Fitting a nanobody to ABC-three component system middle component 6

The site on this target, ABC-three component system middle component 6 from Acinetobacter baumannii, mixes two kinds of chemistry. Leucines and isoleucines offer greasy surface to bury, while glutamate, asparagines and backbone groups beside them need hydrogen-bond partners if they are taken out of water. A binder has to serve both at once. Every structure here is a computed model, and every binding outcome is a prediction drawn from such models rather than a measurement.

Target sequence: MLILNESRPEISLYYLGALLIKLINEGDIHEIYLSELYILFNNTNPISFNRFMLVLDWLYIIGVIKTTVEGKILCTLKN

Starting nanobody: QVQLQESGGGLVQPGGSLRLSCAASGRILSNNNMSWFRQAPGKEREFVATARWSGGRTFYADSVQGRFTVSRDNAKNTVYLQMNSLKPEDTAVYYCAIIELRGPGGYESYWGQGTQVTVSS

Modelled complex:
């Protein structure tokens, strides 16, 4: 049995990942430095930097984002 | 437009303290956080701390948690960074920044000129 007191759905990594994808789409952001993306996301979705990094790791693993040779985050957006 | 002006940098011994200030001018940014970044020679610019406009919440990089305190004076449109227990690895140029969505087609980032902090024995 999954106990809700250990984690709330609205703060789960995949929920936060969906919010981050939504922000990227709303801003029509194609490439951005990681730290600047953090500030943009934190402006509307308060989150620690460490937890934001976990969200990015998850999006990278599922293929939603990639890194560029310049060290930026590239959103490849789903099909 | 928004202009940012940092002050308060300098040379300090390990264990010492400094207080940085960053004043924003040009317009009042009621929905924007004001943030601190730093860049050491040969390294990437890294996040240090941010002070959210609403709610008074603050966020810190792990490397400065417990030693640095960010605060904001909304009446002066100014953010502060109190740096205590300084270490040589804190040596960097410190920048304040405002980073915001611009609407369709991107984002804007506004940066100060930076202020040098040097921690050496």

Residues are numbered sequentially along each chain, not by an antibody scheme. The nanobody begins with its CDR3 loop and several framework residues against the target's helix around E36, I39 and L40, and its CDR2 loop along the target's P46 to S48. Each round alters the parent sequence, meaning the best design so far. Substitutions are always in the binder.

Round 1. Does S109→Y, in CDR3, weaken or strengthen binding to the target?

Result: It greatly weakens predicted binding. The serine only grazes the target's E36, and with tyrosine the model finds no reliable placement for the binder. A large ring may simply lack room here.

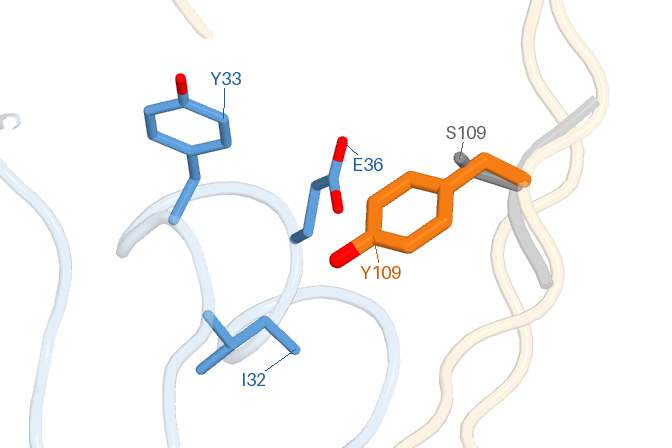
S109→Y laid onto the parent's pose near the target's I32, Y33 and E36, with the old side chain gray, the new one orange and target residues blue. Dashes in these pictures mark polar contacts in a single prediction; the discussion ignores those that don't recur across predictions.

Round 2. What does I99→V, in CDR3, do to binding?

Result: It enhances predicted binding, and the variant becomes the parent sequence. Like isoleucine, valine rests against the target's E36, I39 and L40 and hydrogen-bonds to N43 through its backbone. Nearby, the binder's S109 settles against the target's E36, and Y107 trades a hydrogen bond to that glutamate for one to the target's E31 backbone. Trimming one carbon while keeping the branched shape may let the loop seat better.

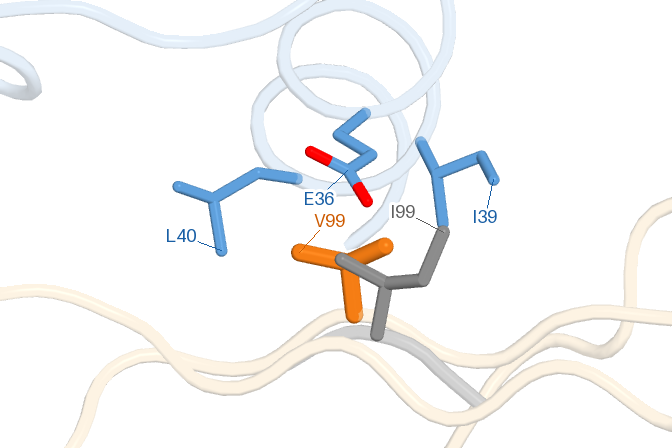
I99→V beside the target's E36, I39 and L40.

Round 3. Does the variant with F59→H in CDR2, plus I98→R and P104→H in CDR3, bind more tightly than the parent sequence?

Result: Yes, more tightly in the prediction, and all three substitutions are carried forward. Histidine 59 keeps the phenylalanine's contact with the target's P46, I47 and S48, and its polar ring adds a hydrogen bond to the I47 backbone. The binder's T50 gains one to the target's N42. Position 98 still only brushes the target's I39, and position 104 makes no lasting contact. No single substitution can take the credit.

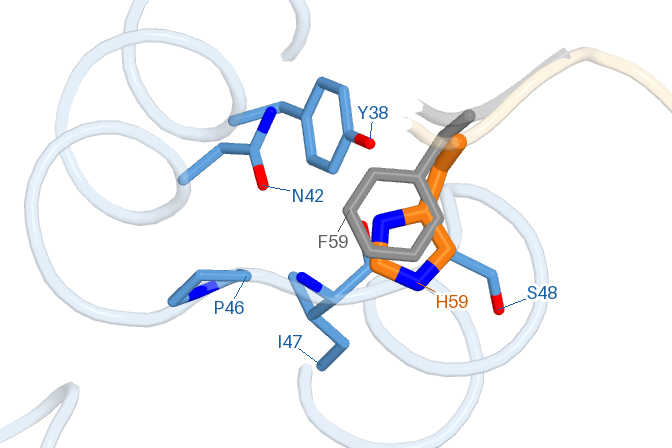
F59→H among the target's Y38, N42, P46, I47 and S48.

Round 4. Is binding impaired by G106→A, in CDR3?

Result: Yes, it is predicted to be impaired. The glycine forms a backbone-to-backbone hydrogen bond with the target's G27, whereas alanine hardly reaches that residue. Glycine's flexibility and lack of a side chain probably make this close approach easier.

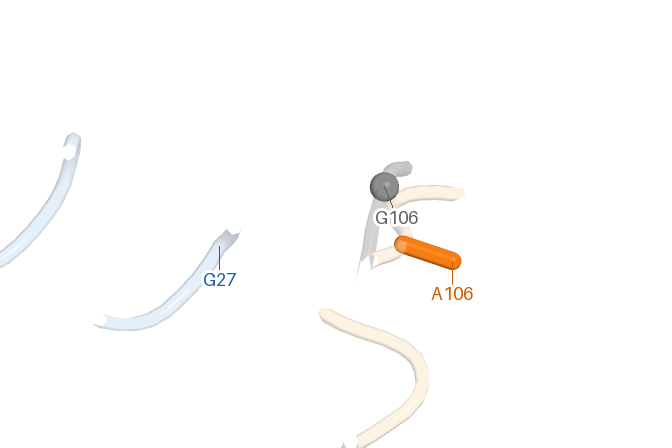
G106→A next to the target's G27.

Round 5. Do N33→H and S35→N in CDR1, with R52→M in CDR2, weaken or strengthen binding?

Result: They weaken it in the model. Histidine 33 turns a faint contact into a hydrogen bond with the target's N43, and position 35 stays against the target's I39. Methionine, however, gives up the arginine's hydrogen bonds to the target's N42 and N43 backbone and its contact with P46. Its side chain cannot donate a hydrogen bond, which is a plausible cause, though it is not tested alone.

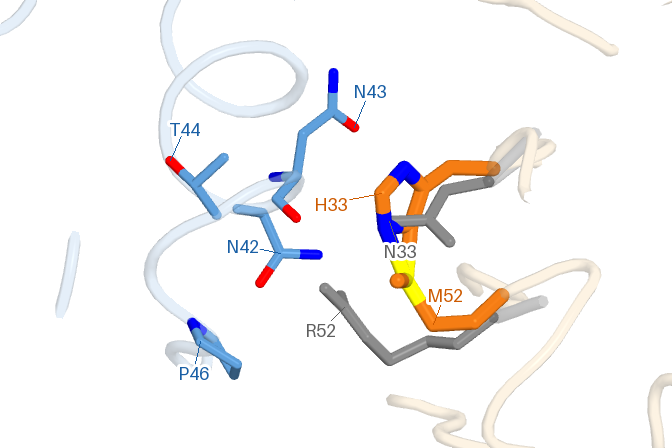
R52→M and N33→H near the target's N42, N43, T44 and P46.

Round 6. What do V99→D, R102→S and Y107→F, all in CDR3, do to binding?

Result: They severely impair predicted binding, leaving no dependable model of the complex. Aspartate would put a negative charge against the target's I39, L40 and acidic E36. Phenylalanine could still cover the target's I29, I32 and L40, but lacks the tyrosine's hydroxyl for hydrogen bonding. The binder's R102 has no stable contact to lose. The buried charge is the likeliest problem, but the effects cannot be separated.

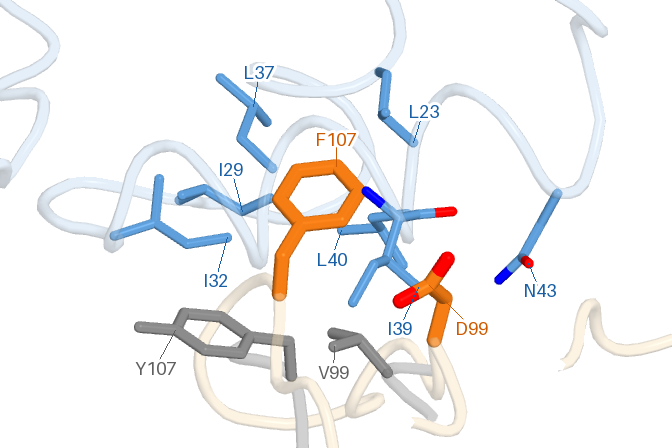
Y107→F and V99→D laid onto the parent's pose, with the target's I29, I32, I39, L40 and N43 among the residues drawn.

Round 7. Does the variant with N33→H in CDR1, plus A97→N and S109→R in CDR3, bind more tightly than the parent sequence?

Result: No, far less tightly, by prediction. Arginine replaces the serine's hydrogen bond to the target's E36 with a salt bridge. Asparagine 97 also bonds to that glutamate, and histidine 33 meets the target's I39. But the binder shifts, and its S35, F37 and F47 lose contacts with the target's I39, S35 and Y38, respectively. The new polar pairings apparently do not repay the lost packing.

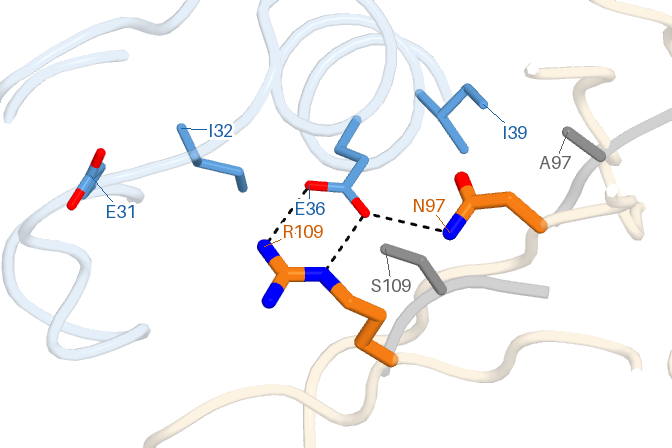
S109→R and A97→N near the target's E31, I32, E36 and I39.

Round 8. Is binding impaired by N33→E in CDR1, with Y107→S and S109→T in CDR3?

Result: Yes, the predicted loss is large, and the binder finds no convincing position. Serine is too small to replace the tyrosine ring over the target's I29, I32 and L40. Glutamate brings a charge near the target's N42 and N43, and threonine adds bulk beside its E36. Any of these could contribute.

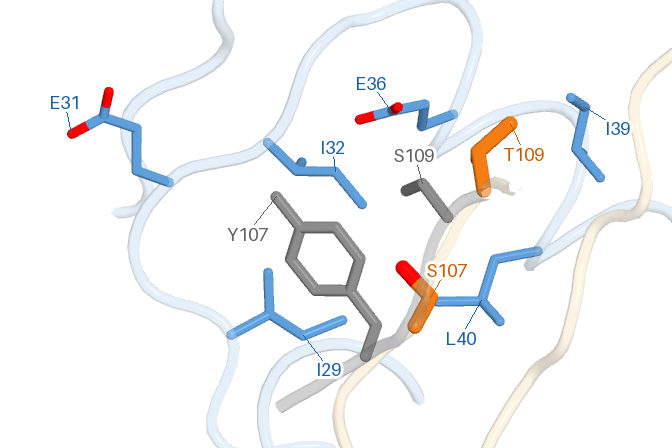
Y107→S and S109→T laid onto the parent's pose, near the target's I29, E31, I32, E36, I39 and L40.

Round 9. Does V99→H, in CDR3, weaken or strengthen binding?

Result: It sharply weakens predicted binding, and no trustworthy complex emerges. This substitution alone is enough, suggesting that the spot valine fills between the target's E36, I39 and L40 cannot accept a larger, polar ring.

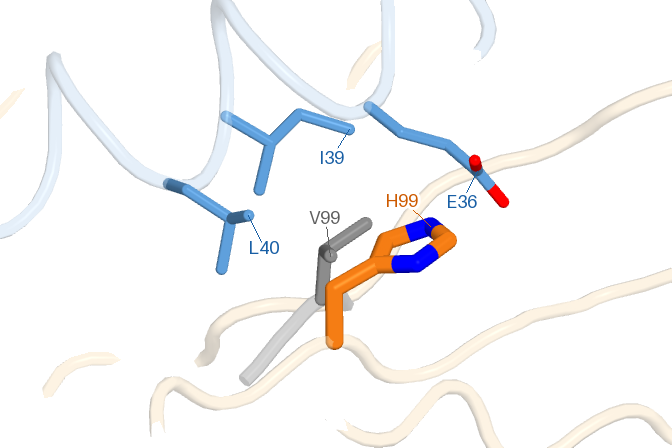
V99→H beside the target's E36, I39 and L40.

Round 10. What does H59→M, in CDR2, do to binding?

Result: It leaves predicted binding about the same, and the parent keeps histidine. Methionine lies against the target's P46 and I47 but loses the S48 contact and the hydrogen bond to the I47 backbone. That bond therefore looks dispensable, which cautions against crediting it with the gain in round 3.

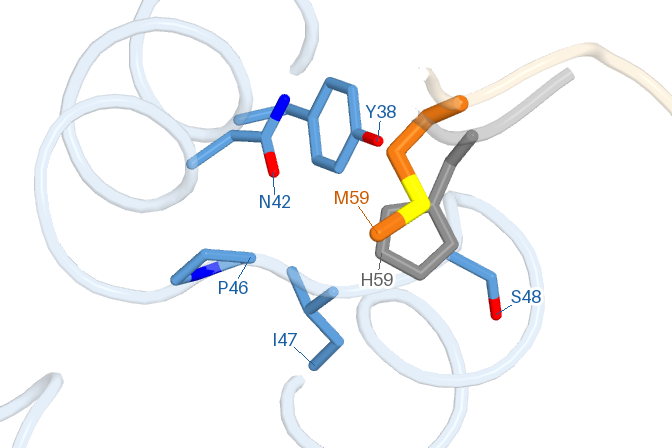
H59→M among the target's Y38, N42, P46, I47 and S48.

Round 11. Does the variant with R57→Y in CDR2, plus A97→S and V99→L in CDR3, bind more tightly than the parent sequence?

Result: No, it is expected to bind much less tightly. Tyrosine spreads over the target's P46, I47 and S48, where arginine only skims P46. But positions 97 and 99 both leave the target's I39, and the binder shifts, with its S35, F37 and F47 losing the same contacts as in round 7. Leucine branches farther from the backbone than valine or isoleucine and may fit poorly, although it does not act alone here.

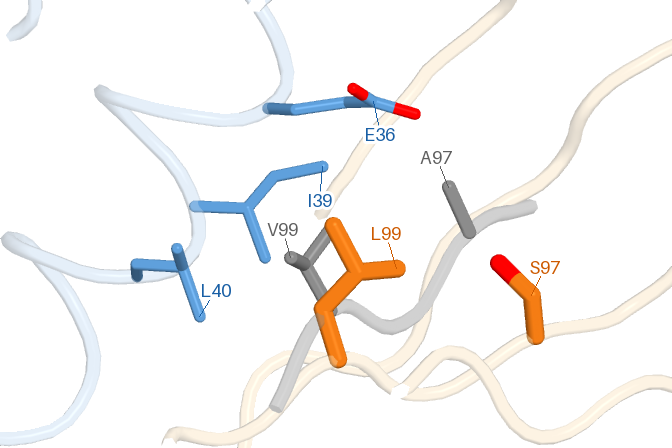
V99→L and A97→S near the target's E36, I39 and L40.

Round 12. Is binding impaired by R52→F in CDR2, with L101→V and G106→S in CDR3?

Result: Yes, heavily, according to the model. Phenylalanine touches the target's N42 and P46 but cannot reproduce the arginine's hydrogen bonds. Valine keeps the target's L40 but loses L23, and serine loses the backbone bond to its G27. The binder's Y107 also lets go of the target's I29 and E31, bonding to E36 instead. The damage may be spread across both loops.

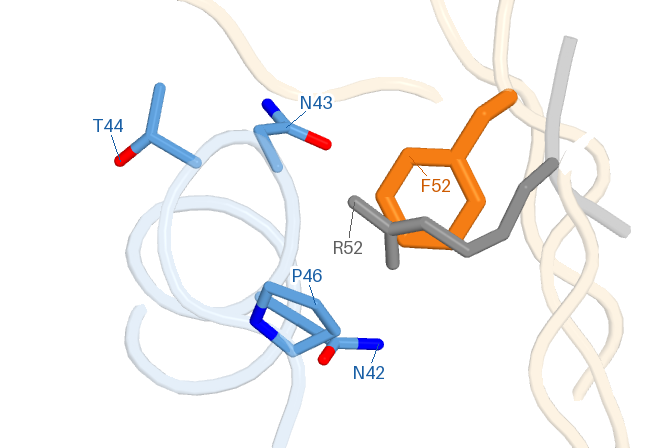
R52→F near the target's N42, N43, T44 and P46.

Round 13. Do T50→Y and R52→V in CDR2, with G106→D in CDR3, weaken or strengthen binding?

Result: They weaken predicted binding by a wide margin. Tyrosine extends the threonine's reach beyond the target's N42 and takes over the arginine's bonds to the N42 and N43 backbone, while valine scarcely meets P46. The backbone bond to the target's G27 passes from binder position 106 to G105, and Y107 rearranges as in round 12. Replacing lost hydrogen bonds with new ones does not seem sufficient.

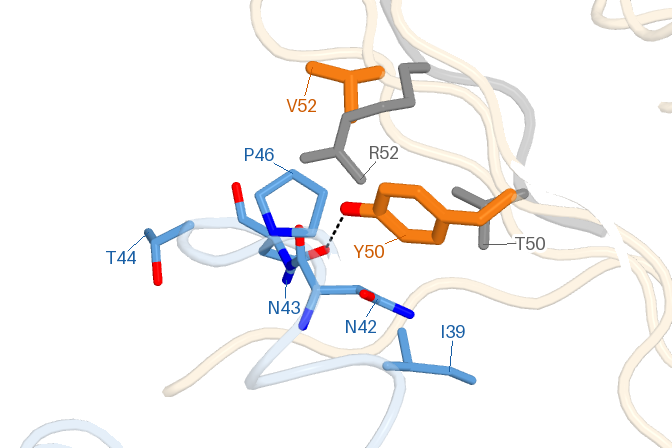
T50→Y and R52→V near the target's I39, N42, N43, T44 and P46.

Round 14. What do S35→A in CDR1, with L101→A and G106→D in CDR3, do to binding?

Result: They greatly impair computed binding. Alanine 35 still meets the target's I39, but alanine 101 loses the target's L23 and nearly all contact with L40, and aspartate drops the bond to its G27. The binder's T50 and R52 also lose their bonds to the target's N42, which the binder's N33 picks up. A loosened CDR3 is a likely contributor.

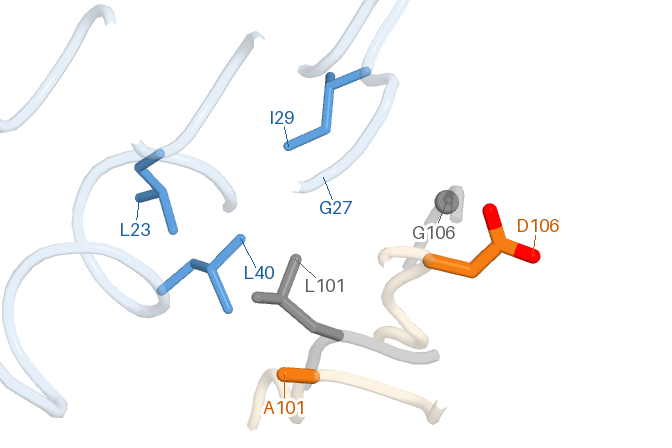
L101→A and G106→D near the target's L23, G27, I29 and L40.

Round 15. Does the variant with R52→K in CDR2, plus G105→T and G106→D in CDR3, bind more tightly than the parent sequence?

Result: No, the prediction is for far looser binding. Lysine keeps the charge and the bond to the target's N43 backbone, but loses N42 and P46, perhaps because it lacks arginine's broad, flat tip. The binder's T50 and H59 lose their hydrogen bonds too. Position 105 remains peripheral, and this time aspartate 106 keeps the backbone bond to the target's G27, so that bond neither strictly requires glycine nor rescues the variant.

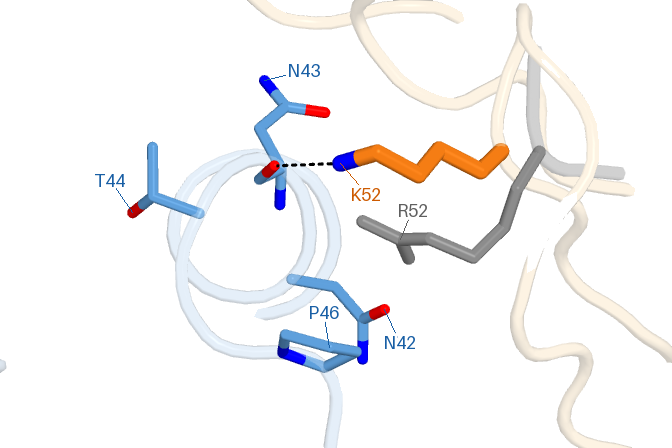
R52→K near the target's N42, N43, T44 and P46.

Round 16. Is binding impaired by L101→V, in CDR3?

Result: Yes, modelled binding is impaired. Leucine spans the target's L23 and L40, while the shorter valine reaches only L40. With no other substitution involved, the lost hydrophobic contact is the natural explanation.

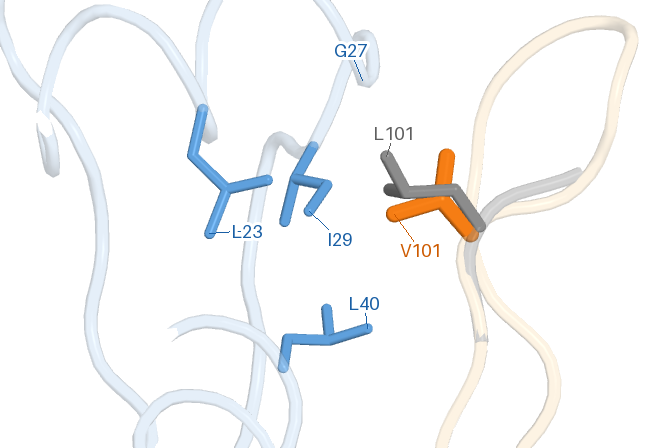
L101→V near the target's L23, G27, I29 and L40.

Round 17. Does R57→F, in CDR2, weaken or strengthen binding?

Result: It weakens predicted binding. The ring lies against the target's P46 and I47, more contact than the arginine makes, and the binder's N32, N33 and H59 gain interactions. Yet its T50 and R52 lose their bonds to the target's N42, and R52 leaves P46. The ring may disturb a neighboring arrangement worth more than it adds.

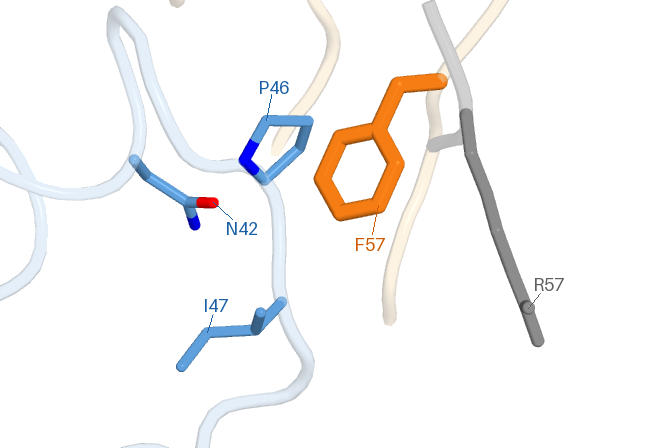
R57→F near the target's N42, P46 and I47.

The best design overall is the parent sequence from round 3, carrying F59→H, I98→R, I99→V and P104→H. It is predicted to bind far better than the starting nanobody, and its interface is modelled with confidence.

Final nanobody: QVQLQESGGGLVQPGGSLRLSCAASGRILSNNNMSWFRQAPGKEREFVATARWSGGRTHYADSVQGRFTVSRDNAKNTVYLQMNSLKPEDTAVYYCARVELRGHGGYESYWGQGTQVTVSS

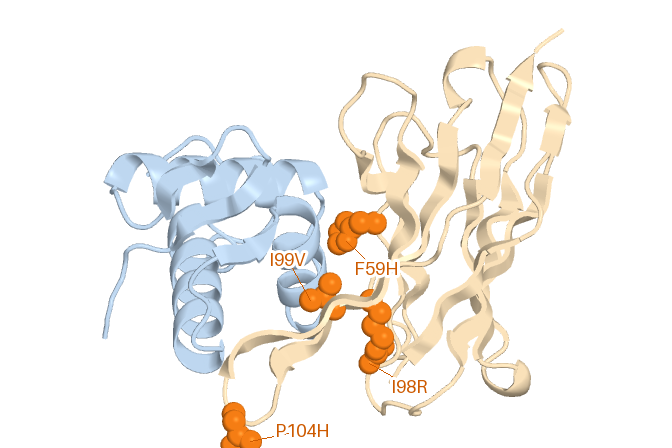
The whole final complex, with the target pale blue, the binder pale orange and side chains that differ from the start as orange spheres.

What does this target want from a binder? The predictions favor a close hydrophobic fit around its I39 and L40: a compact, branched valine at binder position 99, a leucine at 101 long enough to reach the target's L23, and probably a tyrosine at 107 to cover its I29 and I32. The binder's S35 and framework residues F37, F47 and W111 complete this surface.

Around that core, the models favor glycine at binder position 106 against the target's G27 and a small serine at 109 beside its E36. The binder's T50 and R52 supply hydrogen bonds around the target's N42 and N43, and D62 bonds to its N50. Every variant lacking R52 fares worse in the predictions, although each carries other substitutions too. Position 59 is more forgiving, with histidine and methionine serving about equally.

The predictions argue against bulky or polar side chains at 99, a large ring at 109, shortening 101, adding a side chain at 106 and placing an aromatic ring at 57. They also disfavor new contacts, even a salt bridge, that come at the price of moving the binder out of its existing fit.